An arginine in a loop of HypA, a bacterial hydrogenase maturation factor, is the most distinctive residue of this site, which also takes in neighbouring helices bearing polar and hydrophobic side chains. The binder is an antibody Fv with a heavy chain (HC) and a light chain (LC), each numbered sequentially rather than by an antibody scheme. Every structure and binding outcome described here is computed, not measured.

Target sequence: MHEASITESLLSLALEKATEAQAKKIISINLVVGELSGVVGDCVQFYFDAISRGTIADGAKLCFETKPTQIRCRKCQSVFTPADHEWSCPQCHETSVEIVTGRECYMESIEVE

Starting design: VH: QVQLQESGPGLVKPSETLSLTCTVSGFSVSEYDWHWVRQAPGKGLEWLGVIYPRGSTDYNTPFTSRLTISVDTSKNQFSLKLSSVTAADTAVYYCARGSYGFFDHWGQGTLVTVSS VL: EIVLTQSPDFQSVTPKEKVTITCRASQSIFELLHWYQQKPDQSPKLLIKHASTLLSGIPSRFSGSGSGTDFTLTINSLEAEDAATYYCQQSLSRTLTFGQGTKLEIK

Modelled complex:
Amino acid sequence: MHEASITESLLSLALEKATEAQAKKIISINLVVGELSGVVGDCVQFYFDAISRGTIADGAKLCFETKPTQIRCRKCQSVFTPADHEWSCPQCHETSVEIVTGRECYMESIEVE
Amino acid sequence: QVQLQESGPGLVKPSETLSLTCTVSGFSVSEYDWHWVRQAPGKGLEWLGVIYPRGSTDYNTPFTSRLTISVDTSKNQFSLKLSSVTAADTAVYYCARGSYGFFDHWGQGTLVTVSS
Amino acid sequence: EIVLTQSPDFQSVTPKEKVTITCRASQSIFELLHWYQQKPDQSPKLLIKHASTLLSGIPSRFSGSGSGTDFTLTINSLEAEDAATYYCQQSLSRTLTFGQGTKLEIK
Repeated sequence: MHEASITESLLSLALEKATEAQAKKIISINLVVGELSGVVGDCVQFYFDAISRGTIADGAKLCFETKPTQIRCRKCQSVFTPADHEWSCPQCHETSVEIVTGRECYMESIEVE
Repeated sequence: QVQLQESGPGLVKPSETLSLTCTVSGFSVSEYDWHWVRQAPGKGLEWLGVIYPRGSTDYNTPFTSRLTISVDTSKNQFSLKLSSVTAADTAVYYCARGSYGFFDHWGQGTLVTVSS
Repeated sequence: EIVLTQSPDFQSVTPKEKVTITCRASQSIFELLHWYQQKPDQSPKLLIKHASTLLSGIPSRFSGSGSGTDFTLTINSLEAEDAATYYCQQSLSRTLTFGQGTKLEIK
């Protein structure tokens, strides 16, 4: 996952929403990221600081909410949180699973002035 | 199609002010970051500074006391003033459009010679 | 100030060969590293942004890689028109800096 491209998209969306609200400054941006998204929060903050210069998002703080991984057994349909990279179903021991949550990467809200 | 064109005197006397203008077509100066970059003969590229859409600026450290970058939205231009020039300021001066910290469009450059 | 050191300063190369140019940053700049080509008597031209993203219209023989402090520009099969000076530039700092340049000549 390329943090710079994600951060550019994030900045563009934040500026668009702030402009629609006629905000004068973005104070913070609340992000939801899944454990499987590959997003490293500190890297995103550094990229964001570099590309937001001179915009109303300059200096805004990124706040990350991490979503845990939940997977579903395709055989019995149980939803569980895998432990220590063990992805087999605890009910029926099947390895055929699908990801339910954990790949999220989106802007939930912004705080503006 | 975006075009950037530098203009200004090619010869400036020592101790005077170097003044250049970049005329922008294809985009509004209010929508992008606008940079000045120079290159002394036979040397590498040196970033001088930027003006942002909202009017704020960042200048390279050696130039903070001598450099002014400004924008004229009515003429769709931005400009450079570098005061107290010496022979060390002889260079090709480029204007450039910035986008997220990189320069995706450049003017053709104009040579400014500082000489008595 | 973030110093970018390119290697080599100069390289004479044979057409069709693979060319590798490196850029080393004095501190981590993540992927905020961009590559430019400057042909003689011409303005610089952006080739690659964010370490590895090739700009539209740039030949696929150009590629970039790296993150942190060590970055590489690669030309997989050199063409005669690739004779130029290549610069890296970082955008992590508010003070933007360029590497000193790498001049490629055709042998």

In the starting model, the backbone of LC S91, L92 and S93 in CDR-L3 hydrogen bonds to that arginine, target R53. LC R94 lies against it despite their shared charge and forms a salt bridge with target D58. HC Y52 and R54 rest along the same stretch of HypA. On the helices, HC Y100 meets target E8 and I51, LC F30 meets target C43 and F46, LC E31 and L32 cover target Y47, and LC H50 touches target A4.

The first variant carries two HC replacements, R to N at position 54 in CDR-H2 and F to Y at position 102 in CDR-H3, and is a better predicted binder than the start. The arginine lies on target T55 and I56, whereas the shorter asparagine sits on target G54. HC F102 has no lasting contact, but the tyrosine rests against target E8 and hydrogen bonds to it, a natural pairing of hydroxyl and carboxylate.

Elsewhere, LC K49 gains a salt bridge to target E8, LC T53 a hydrogen bond to target S5, and LC E31 one to the backbone of target A4. The links from LC F30, S91 and R94 to target C43, R53 and D58, respectively, weaken or go. Better engagement of E8 may explain the gain, though neither replacement is tested alone. Both are kept, and this variant becomes the incumbent, the best design so far.

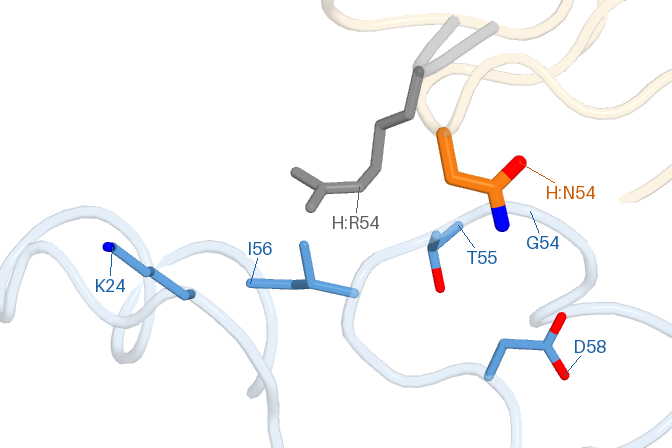
R to N at HC position 54 near target G54, T55 and I56, with the old side chain gray, the new one orange and target residues blue. Here and below, any dashes link polar atoms that lie close in one sampled model; the discussion ignores those that don't recur across predictions.

With Y to H at HC position 102, predicted affinity falls. Histidine only grazes target E8, and the hydrogen bonds from LC H50 to E8 and from LC E31 to the target A4 backbone are lost too. Histidine can donate a hydrogen bond, but it probably lacks the reach to do so here. Tyrosine stays.

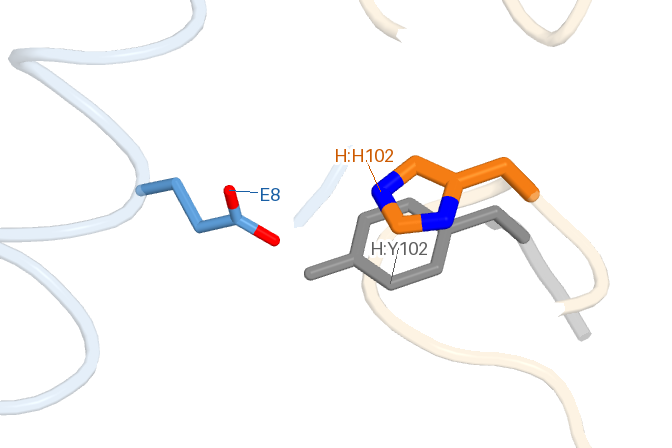
Y to H at HC position 102, beside target E8.

Replacing S with R at LC position 91 in CDR-L3 is predicted to be neutral. The serine hardly meets target R53 in the incumbent, while the arginine makes a backbone hydrogen bond to it but also brings a positive charge close. LC E31 and T53 lose their hydrogen bonds to target A4 and S5. Gains and losses appear to cancel, and the incumbent stands.

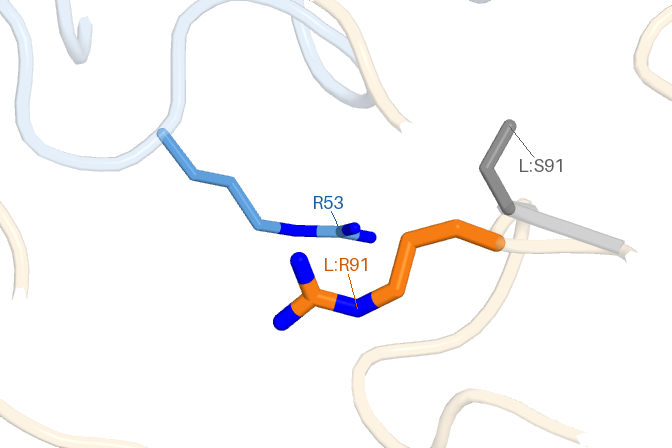
S to R at LC position 91, beside target R53.

A variant with Y to P at HC position 100 in CDR-H3 ranks far lower. In the incumbent, the tyrosine lies across target E8, L11 and I51. With proline, the complex cannot be modelled reliably, so there are no new contacts to read. Proline restricts the backbone and lacks an amide hydrogen, which may distort the loop that also carries HC Y102. It is not kept.

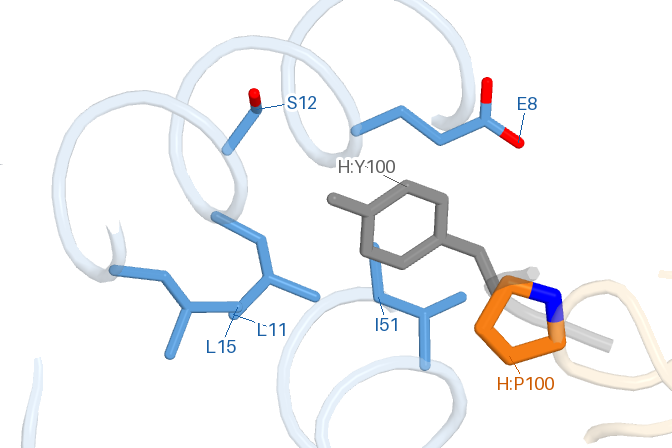
Y to P at HC position 100, with target E8, L11, S12, L15 and I51.

Next comes D to S at HC position 33 in CDR-H1, and predicted affinity rises. The aspartate only brushes target R53, and the serine has no consistent target contact, but the backbone hydrogen bond from LC S91 to R53 returns. The benefit seems indirect: a carboxylate that forms no firm salt bridge may cost more to desolvate than it repays, or may draw R53 away from CDR-L3. HC S33 joins the incumbent.

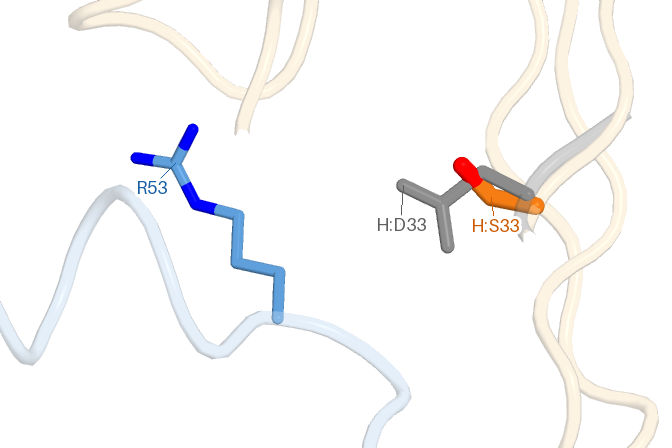
D to S at HC position 33, near target R53.

H to E at LC position 50 in CDR-L2 gives a poorer predicted binder. Either side chain rests on target A4, but glutamate puts a negative charge near target E8, and the hydrogen bond from LC T53 to target S5 disappears. Repulsion between the carboxylates is the likely cause, and histidine is retained.

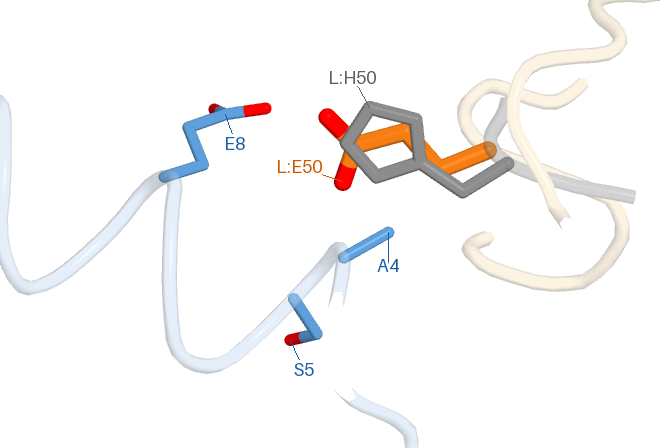
H to E at LC position 50, with target A4, S5 and E8.

After F to Y at LC position 30 in CDR-L1, the ranking is essentially unchanged. Phenylalanine touches target F46 and Y47, while tyrosine keeps only Y47 and finds no hydrogen bond partner on the target. This suggests that the contact with F46 is worth little from this position. The replacement is not adopted.

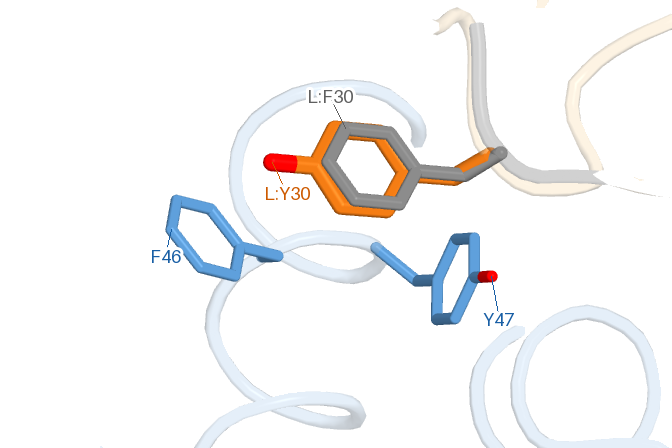
F to Y at LC position 30, beside target F46 and Y47.

The variant with L to Y at LC position 92 in CDR-L3 ranks about level with the incumbent. Both residues lean on target F46 and hydrogen bond to target R53 through the backbone. Either side chain apparently supplies enough nonpolar surface for the phenyl ring, and leucine stays.

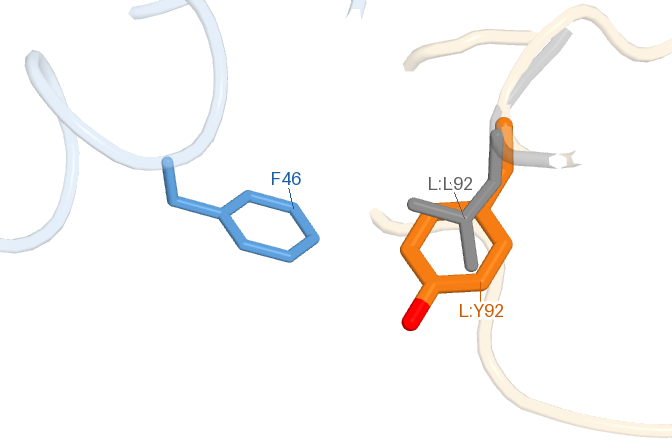
L to Y at LC position 92, beside target F46.

Made together, Y to R at HC position 100 and F to L at LC position 30 are predicted to be deleterious. The arginine keeps target L11 and I51 and adds a hydrogen bond to target S12, but leaves target E8 despite their opposite charges. The leucine keeps target Y47 and gives up F46. HC Y102 also stops resting against E8, and LC E31 loses its hydrogen bond to the target A4 backbone, along with an unfavorable approach to target E3. A looser fit around E8 could be responsible, but the loss cannot be assigned to either replacement. Neither is carried forward.

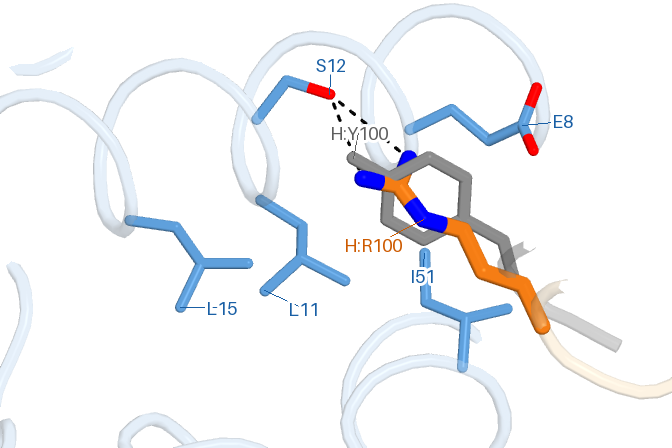
Y to R at HC position 100, with target E8, L11, S12, L15 and I51.

With S to G at LC position 93 in CDR-L3, the design ranks worse. Glycine preserves this position's backbone hydrogen bond to target R53, but the one from LC S91 is lost. Greater flexibility plausibly loosens the loop, so a side chain can matter even where the backbone makes the contact. Serine remains.

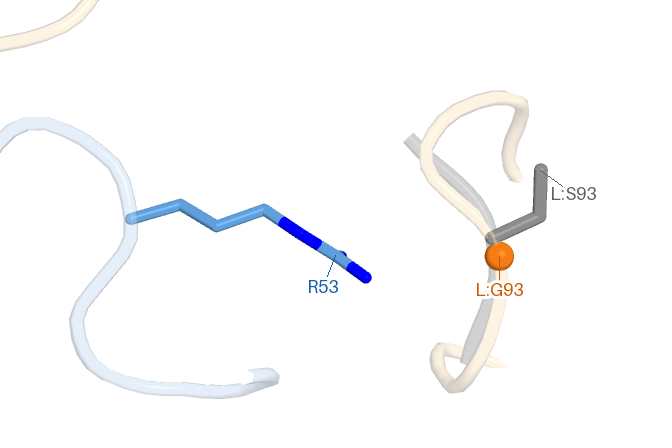
S to G at LC position 93, beside target R53.

Y to L at HC position 100 makes a much poorer predicted binder. No dependable model of the complex emerges to compare with the tyrosine's contacts on target E8, L11 and I51. Leucine might seem suited to the nonpolar part of that patch, but hydrophobicity alone is apparently not enough. The incumbent is unchanged.

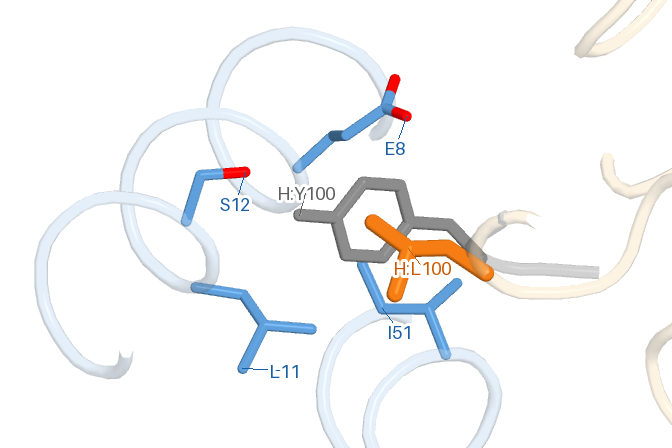
Y to L at HC position 100, with target E8, L11, S12 and I51.

When the replacement is Y to L at HC position 102, predicted affinity falls steeply. The binder's placement is again too uncertain for contacts to be read. Leucine has no hydroxyl to offer target E8, and taken with the histidine result, this suggests that the position needs both length and a hydrogen bond donor. Tyrosine is kept.

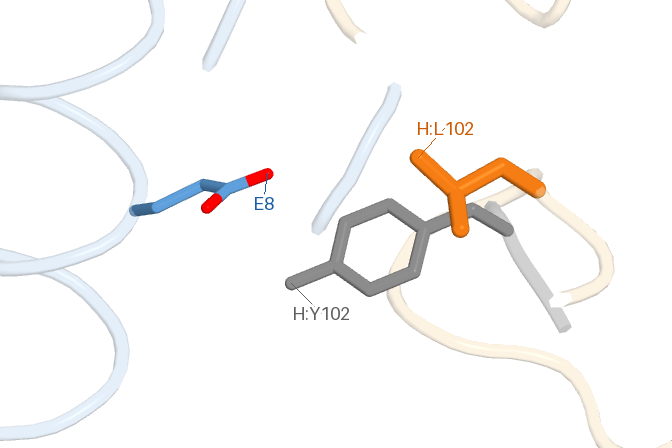
Y to L at HC position 102, beside target E8.

F to G at LC position 30 is predicted to be beneficial. The ring's contacts with target F46 and Y47 dwindle to a faint touch, while the neighbouring LC E31 gains contact with target A4. Removing the side chain, or freeing the backbone, may let CDR-L1 settle more comfortably against the helices. That would fit the neutral result for tyrosine, which keeps the bulk. This variant becomes the incumbent.

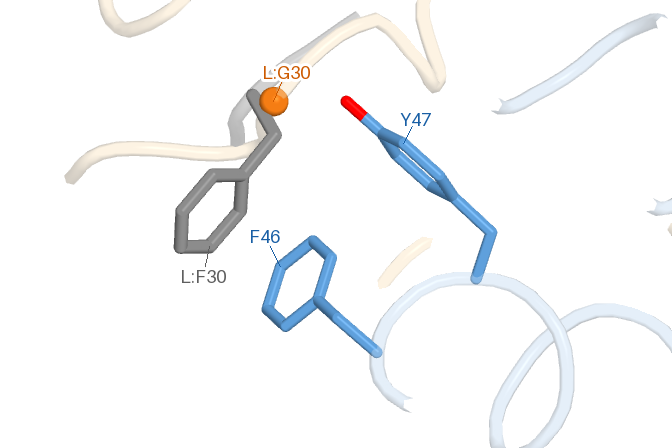
F to G at LC position 30, beside target F46 and Y47.

Y to A at HC position 100 leaves predicted affinity about where it is. Alanine still touches target E8 and I51 but no longer reaches L11. LC H50 rearranges, trading a hydrogen bond to target S5 and packing on E8 for the reverse. The aromatic ring thus looks dispensable, at least alongside LC G30. The contacts do not explain why alanine is tolerated when leucine, tested on the previous incumbent, fares so badly. Tyrosine stays.

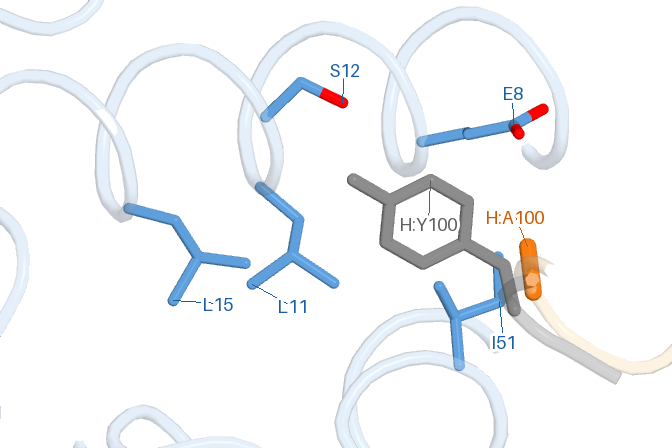
Y to A at HC position 100, with target E8, L11, S12, L15 and I51.

A variant with S to Y at LC position 52 in CDR-L2 ranks about the same as the incumbent. Serine hydrogen bonds to target H2, whereas tyrosine lies against it. The polar and packing contacts seem similar in worth, and serine is retained.

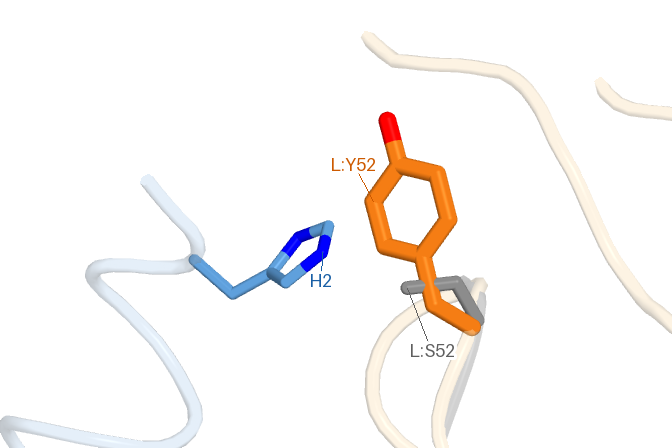
S to Y at LC position 52, beside target H2.

The best design overall combines D to S at HC position 33, R to N at HC position 54, F to Y at HC position 102 and F to G at LC position 30. It ranks far higher than the start, and its interface is modelled with confidence.

Final design: VH: QVQLQESGPGLVKPSETLSLTCTVSGFSVSEYSWHWVRQAPGKGLEWLGVIYPNGSTDYNTPFTSRLTISVDTSKNQFSLKLSSVTAADTAVYYCARGSYGYFDHWGQGTLVTVSS VL: EIVLTQSPDFQSVTPKEKVTITCRASQSIGELLHWYQQKPDQSPKLLIKHASTLLSGIPSRFSGSGSGTDFTLTINSLEAEDAATYYCQQSLSRTLTFGQGTKLEIK

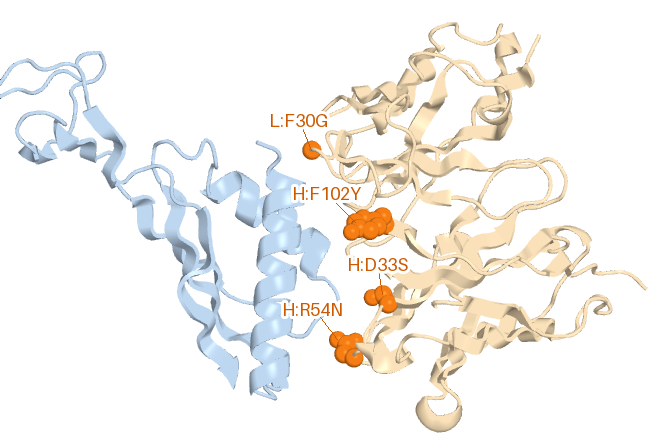
The whole final complex, with the target pale blue, the binder pale orange and the side chains that differ from the start as orange spheres.

Against HypA, the predictions favor a binder that surrounds target E8 with donors and positive charge: tyrosine at HC 102, the framework lysine at LC 49 and histidine at LC 50. Histidine or leucine at HC 102 and glutamate at LC 50 are disfavored. HC 100 covers target E8 and I51 and accepts tyrosine or alanine, while proline and leucine carry large predicted penalties. Arginine there ranks lower too, though it is seen only in a paired replacement.

At target R53, the models favor backbone hydrogen bonds from LC 91 to 93, with serine rather than glycine at LC 93, the ring of HC Y52 alongside, and a small neutral serine rather than aspartate at HC 33. Leucine or tyrosine at LC 92 serves for target F46, and LC E31 and L32 cover target Y47, with E31 also bonding to the backbone of target A4. Next to them, at LC 30, glycine is predicted to do better than an aromatic ring, even though it touches less of the target.